# Side-chain substitutions in a minibinder against an adenosylcobinamide kinase

The target was the bifunctional adenosylcobinamide kinase/adenosylcobinamide-phosphate guanylyltransferase from Eubacteriales.

Target sequence: MKIIVIGGTRSGKSFMAEELSKILNGKKSDILYLATMQPFCIEDKERINSHIERRKECNFKTLEVFSDISSIKNKIKLSDTILLDSVTTLLNNEMFKDKVIEKNISKRISKEILEISRLCKNIIIVSDYIFSDSIIYDDLVVNYSRELAYINRGIVKDFDIVIECINNNYIIHKGKAEGENLINEIY

Starting minibinder sequence: MKKLTKEEKFQMQIDMSIYILEFLEKNRDNPDKEKVFKKYKELYKLYKKSPYGDPDKIFKEFDEITG

Modelled complex:
Amino acid sequence: MKIIVIGGTRSGKSFMAEELSKILNGKKSDILYLATMQPFCIEDKERINSHIERRKECNFKTLEVFSDISSIKNKIKLSDTILLDSVTTLLNNEMFKDKVIEKNISKRISKEILEISRLCKNIIIVSDYIFSDSIIYDDLVVNYSRELAYINRGIVKDFDIVIECINNNYIIHKGKAEGENLINEIY
Amino acid sequence: MKKLTKEEKFQMQIDMSIYILEFLEKNRDNPDKEKVFKKYKELYKLYKKSPYGDPDKIFKEFDEITG
């Protein structure tokens, strides 16, 4: 099963993705959690700690993967459930890790994610909206947002279920029947 | 006309985000930054409505805003 969960900050998207991962895994084995967030400030450390606290009572195995997502292929089994949180942070890490921004970076990241999705039983990906109310005209922000839009477009096209989280509510844009069944098990 | 599915309307919204970003790129050297920002705000509102509206009306309005 391949699921993408899209939403803004504090939309409930990470909670939704974590719960869907637990339902799909259904096993005693750990869910492979791909953590992409690096702590750059106190707010980042607080976000990381909040995620850790939520995972304490769950069967999650955390792998820190800030860039080069393909590096985990050797650690994946076909029976695995993978939670990637988030594509947004992964893109940010990849795009700004060097002084020179890689051309067509979204094409490489999308290809790597899609390859990983074929190596496991279930994958749940967290992503973000392309736009924010408070942005834009910096060339860097426009470039970043366009690369994110390309990644989201490719994943949405390939994946089975597309869920949007809005203020702790949800809309299912693709795979509605199966998505509703899974979400009903959360509550 | 064929009605777009819910999935197709969401895909159209992602495509609209790309078109808005192309508009911003084409206007990065435009000295009238306030005018570009005003047009962006109109396009952003249209983008938010796009999964729920008539696609033909939405793209026509997009073209009118971007000129």

All structures and binding changes described here were computed by a model, not measured.

## 1. Leu21→Gln

Should the binder carry Leu21→Gln, the model predicted, its affinity would fall. Leu21, on the binder's first helix, had nestled against the target's Phe131, Val142, Ser145 and Arg146. The variant could not be placed reliably, perhaps because a polar amide suited this partly oily site poorly. The starting design remained the incumbent, the best so far.

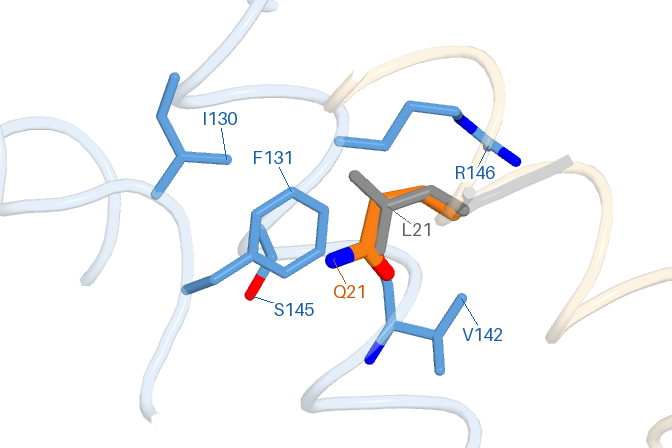
Leu21→Gln, with the old side chain in gray, the new one in orange, and target residues including Phe131 and Val142 in blue. In every panel, a dashed line is a polar contact in that particular model; a bond that most other predictions lack is treated as absent in the text.

## 2. Leu21→Trp

When Leu21→Trp was introduced, the predicted complex was far weaker, with no dependable binding geometry. Tryptophan kept the position hydrophobic, but its double ring was probably too bulky for the space leucine had filled between the target's Phe131 and Val142.

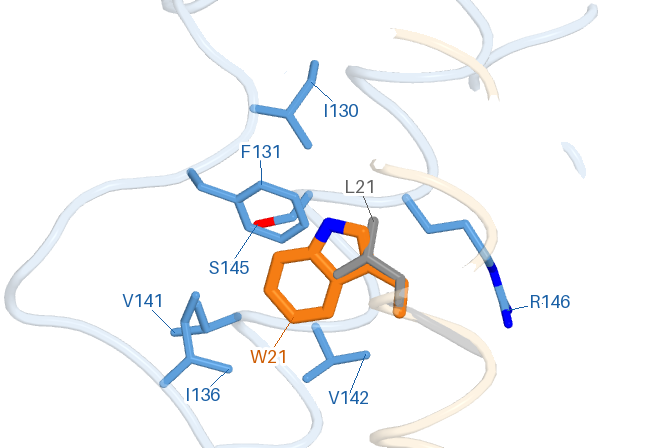
Leu21→Trp laid onto the earlier design's pose, among target residues including Phe131, Val142 and Arg146.

## 3. Tyr47→Gln

The binder bearing Tyr47→Gln was predicted to engage the target less tightly than the incumbent did. Tyr47, on the binder's second helix, had leaned on the target's Phe131. Glutamine's contacts were uncertain, but losing the pairing of aromatic rings was a plausible cost.

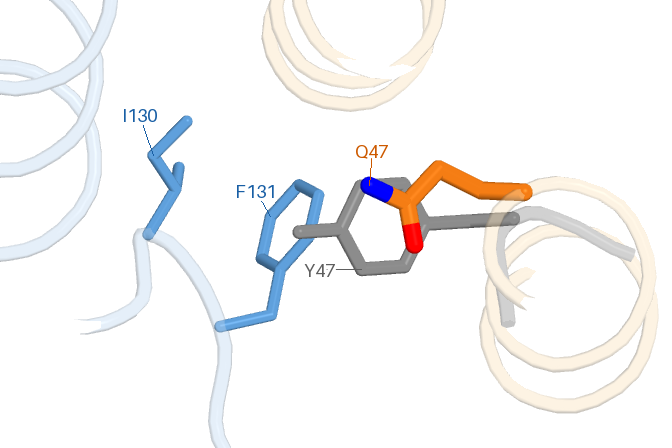
Tyr47→Gln beside the target's Ile130 and Phe131.

## 4. Lys6→Glu, Asp15→Leu and Ile20→Val

Tested together, Lys6→Glu, Asp15→Leu and Ile20→Val came out far behind the incumbent in predicted binding. Along the binder's first helix, Lys6 had hydrogen-bonded to the backbone of target Ile172, Asp15 had formed a salt bridge with target Arg153, and Ile20 had rested on target Phe131.

The model found no trustworthy arrangement for the variant. Leucine could not supply aspartate's charge, and valine offered less reach than isoleucine, but no single substitution could be blamed.

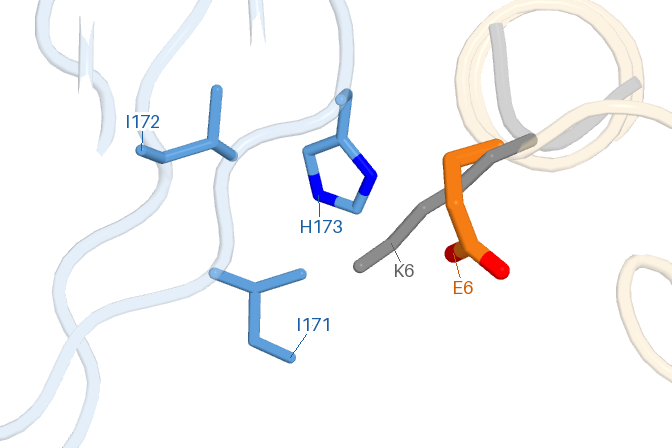
Lys6→Glu near the target's Ile171, Ile172 and His173.

## 5. Ile18→Val and Tyr52→Leu

Here's what Ile18→Val and Tyr52→Leu did to this binder: they sharply lowered its computed affinity and left its placement unclear. Ile18, on the first helix, had lain against the target's Ala149, Tyr150 and Arg153, while Tyr52, on the second, only grazed target Ile171. Trimming the well-packed isoleucine may have left a gap, though the two effects were not separated.

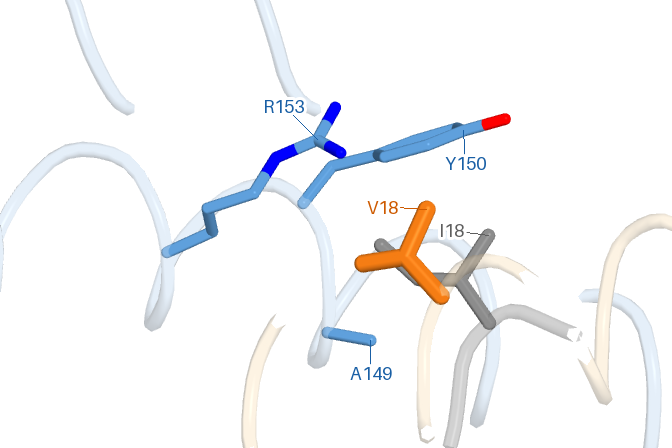
Ile18→Val with the target's Ala149, Tyr150 and Arg153.

## 6. Leu21→Tyr

Should the binder carry Leu21→Tyr, its affinity was expected to fall steeply. No convincing complex emerged. With glutamine, tryptophan and tyrosine all trailing leucine, the site between the target's Phe131 and Val142 appeared to need a side chain both nonpolar and modest in size.

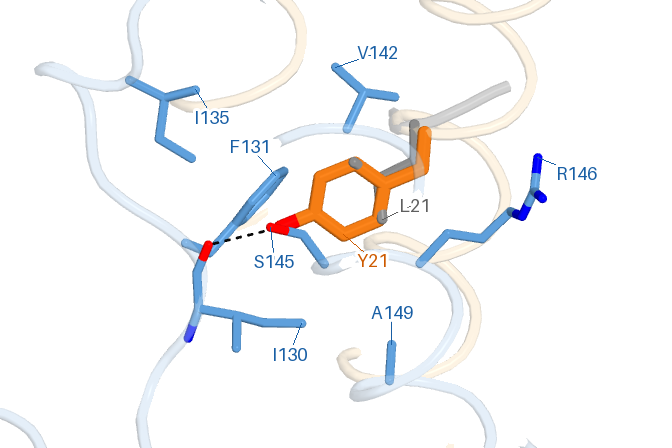
Leu21→Tyr among target residues including Phe131, Val142 and Ser145.

## 7. Arg28→Ile and Tyr44→Glu

When Arg28→Ile and Tyr44→Glu were introduced, the modelled complex was weaker. Arg28, in the binder's loop, had touched target Asp139. Tyr44, on its second helix, had met target Phe131 and hydrogen-bonded to target Asp133. The new contacts were unresolved, but removing a positive charge and adding a negative one, each near an aspartate, probably made a poor electrostatic match.

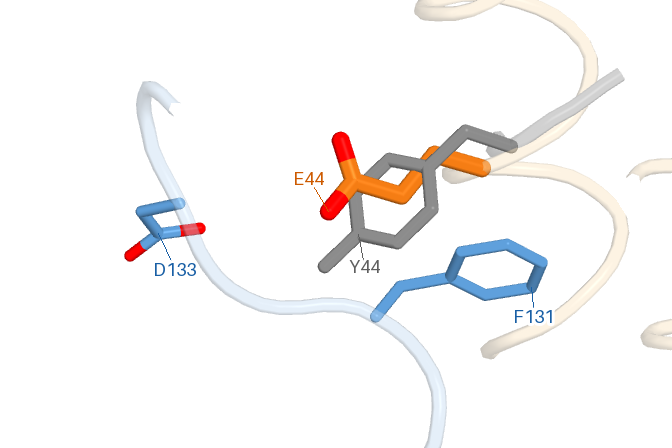
Tyr44→Glu beside the target's Phe131 and Asp133.

## 8. Lys6→Gln

The binder bearing Lys6→Gln was predicted to engage the target far more tightly than the incumbent did. Lysine had hydrogen-bonded to the backbone of target Ile172, but sat close to the target's positively charged Lys176. Glutamine instead lay against target His173 and hydrogen-bonded to it. A neutral amide likely relieved the repulsion while preserving a polar contact. This variant became the incumbent.

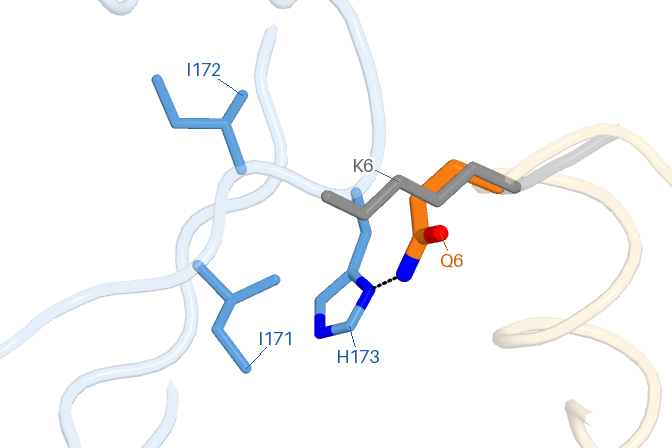
Lys6→Gln alongside the target's Ile171, Ile172 and His173.

## 9. Tyr40→Phe and Tyr44→Arg

Tested as a pair, Tyr40→Phe and Tyr44→Arg came out ahead of the incumbent in predicted binding. On the binder's second helix, Tyr40 had only brushed target Phe131, whereas Phe40 settled against target Tyr137. Arg44 kept tyrosine's contact with target Phe131 and added a salt bridge to target Asp133. Elsewhere, the binder's Arg28 regained contact with target Asp139.

Aromatic packing, charge pairing or both could have explained the gain. Both substitutions were carried forward with Gln6.

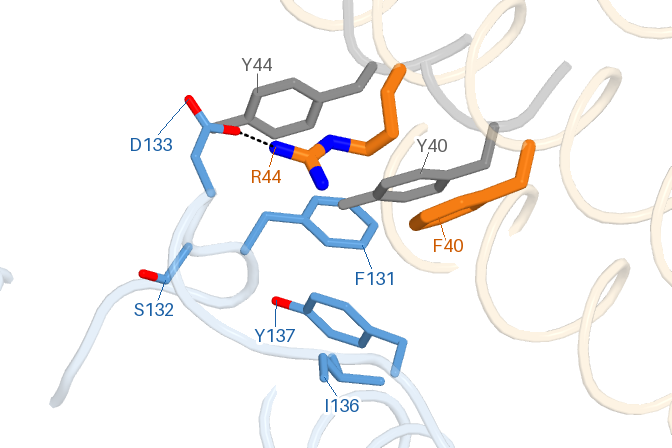
Tyr44→Arg and Tyr40→Phe with target residues including Phe131, Asp133 and Tyr137.

## 10. Gln6→Lys and Phe40→Tyr

Here's what the reversions Gln6→Lys and Phe40→Tyr did: they lowered predicted affinity, so the incumbent stayed. Lysine gave up glutamine's contacts with target His173 and again approached target Lys176, while the ring at binder position 40 moved from target Tyr137 to Ile135.

The binder's Arg44 and Lys48 lost their salt bridges to target Asp133, with Arg44 turning to the target's Ile135 and Ser134 backbone. Renewed repulsion at position 6 was consistent with trial 8, although it was not isolated here.

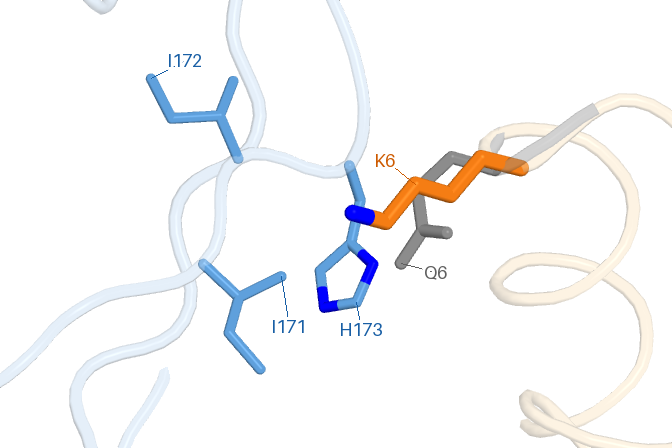
Gln6→Lys near the target's Ile171, Ile172 and His173.

## 11. Phe10→Gln

Should the binder carry Phe10→Gln, a large drop in affinity was predicted. Phe10 had reached from the first helix into a largely hydrophobic patch formed by the target's Ile6, Val156, Val162 and His173. Without that ring, the model could not seat the binder with confidence, suggesting that it had served as an anchor.

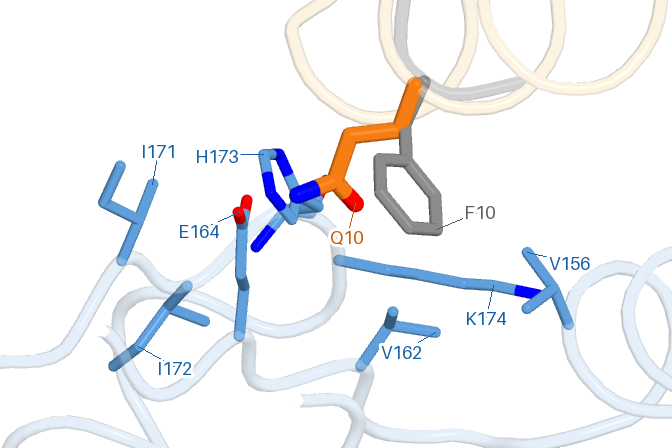
Phe10→Gln laid onto the earlier design's pose, near target residues including Val156, Val162 and His173.

## 12. Ile20→Phe

When Ile20→Phe was introduced, the computed complex was weaker. Phenylalanine contacted target Phe131 as isoleucine had, and the binder even gained contacts, from Leu24 to target Tyr137 and from Arg44 to target Asp133. These changes did not explain the decline, and isoleucine was kept.

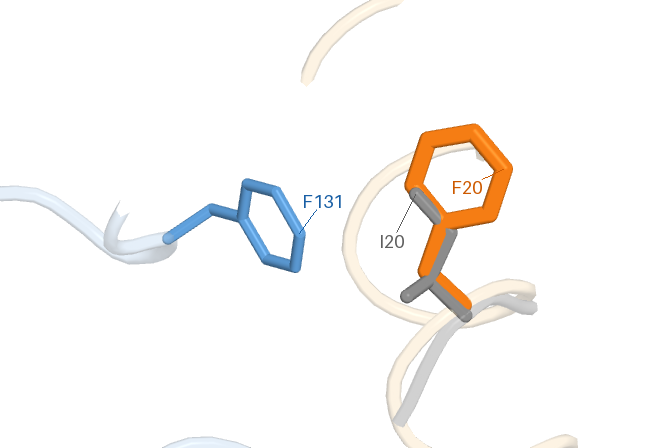
Ile20→Phe beside the target's Phe131.

## 13. Glu22→Asp

The binder bearing Glu22→Asp was predicted to engage the target about as tightly as the incumbent did. On the first helix, the shorter acid retained a hydrogen bond to target Tyr150 and gained a salt bridge to target Arg146, while the binder's Glu25 lost its own bridge to that arginine.

The binder's Phe37 and Phe40 picked up target Ile135, but its Arg44 and Lys48 lost their bridges to target Asp133. Gains and losses seemed to cancel, and Glu22 stayed.

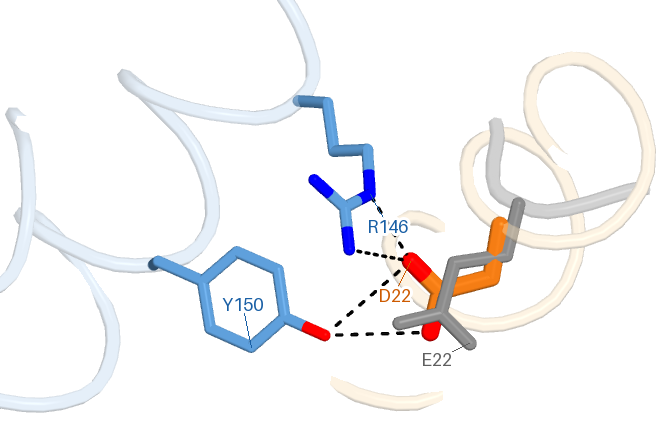
Glu22→Asp with the target's Arg146 and Tyr150.

## 14. Gln6→Met, Glu25→Asp and Phe40→Tyr

Tested together, Gln6→Met, Glu25→Asp and Phe40→Tyr came out ahead of the incumbent in modelled affinity. Met6 only skimmed the target's Ile171, Ile172 and His173, but remained uncharged. Asp25, late in the first helix, preserved the salt bridge to target Arg146. Tyr40 kept phenylalanine's contact with target Tyr137 and also reached target Ile135.

The binder's Leu24, Val36 and Phe37 closed around target Tyr137 too, while its Arg44 and Lys48 lost their bridges to target Asp133. Broader packing may have outweighed that loss, though no substitution could be credited alone. All three entered the new incumbent.

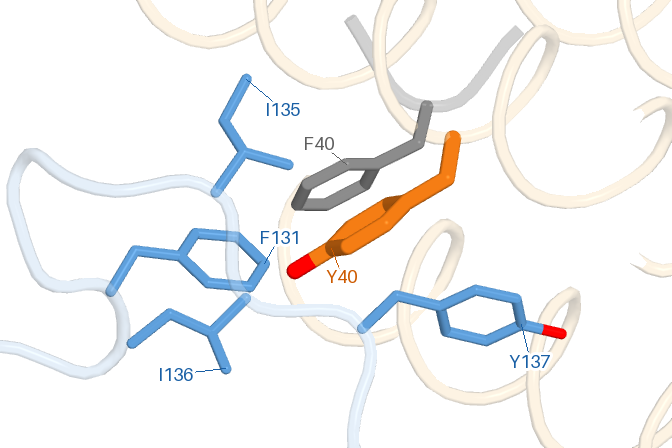
Phe40→Tyr among target residues including Ile135 and Tyr137.

## 15. Asp25→Met and Arg28→Gly

Here's what Asp25→Met and Arg28→Gly did: they greatly lowered predicted affinity. Asp25 had paired with target Arg146. Arg28, despite lying near that same positive charge, had formed a salt bridge with target Asp139 and a hydrogen bond with target Asn143. The variant had no reliable docking arrangement. Neither replacement could make those polar bonds, and glycine may also have loosened the loop.

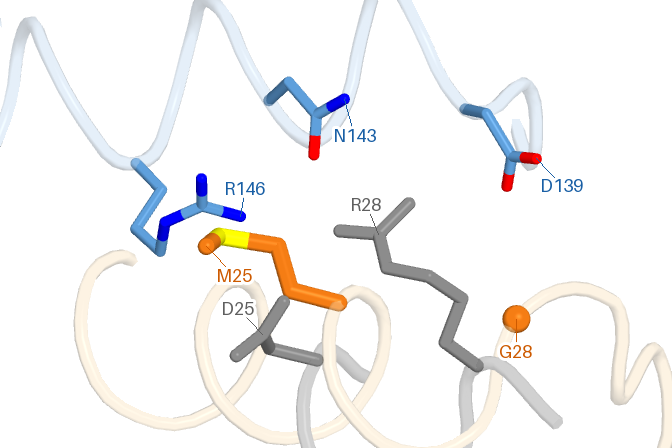
Arg28→Gly and Asp25→Met laid onto the earlier design's pose, with the target's Asp139, Asn143 and Arg146.

## The best design and what the predictions favored

The trial 14 design was the best overall, with far stronger predicted binding than the start. Its net substitutions were Lys6→Met, Glu25→Asp and Tyr44→Arg.

Final sequence: MKKLTMEEKFQMQIDMSIYILEFLDKNRDNPDKEKVFKKYKELRKLYKKSPYGDPDKIFKEFDEITG

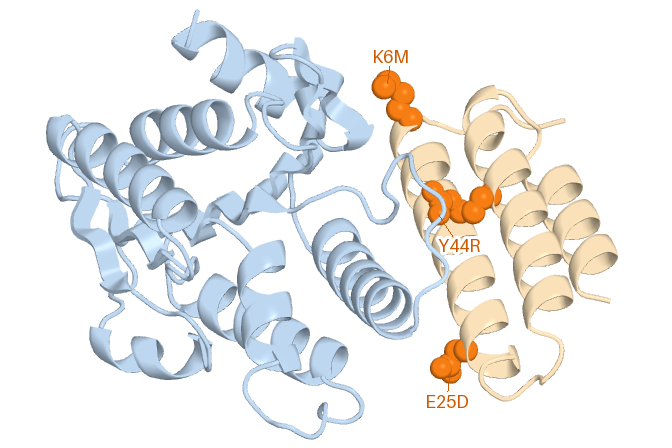
The whole final complex, with the target in pale blue, the binder in pale orange, and side chains that differ from the start as orange spheres.

The predictions favored a hydrophobic face on the binder's first helix: Phe10 against target Val156 and Val162, Ile14 and Ile18 along the helix bearing target Arg153, and Ile20 and Leu21 against target Phe131. On the second helix, they favored aromatic rings, with Tyr47 meeting target Phe131, and Phe37 and Tyr40 meeting target Tyr137.

Around this core, the preferred design matched charges, placing acids at binder positions 15 and 25 opposite target Arg153 and Arg146, and arginine at 28 opposite target Asp139. Arginine also fitted at binder position 44, even without its salt bridge. These positions were changed only in combinations, so their individual importance remained less certain.

At binder position 6, near target Lys176, the predictions preferred a neutral side chain to lysine. They also argued against glutamine at binder positions 10, 21 and 47, and against bulky aromatic rings at 20 and 21.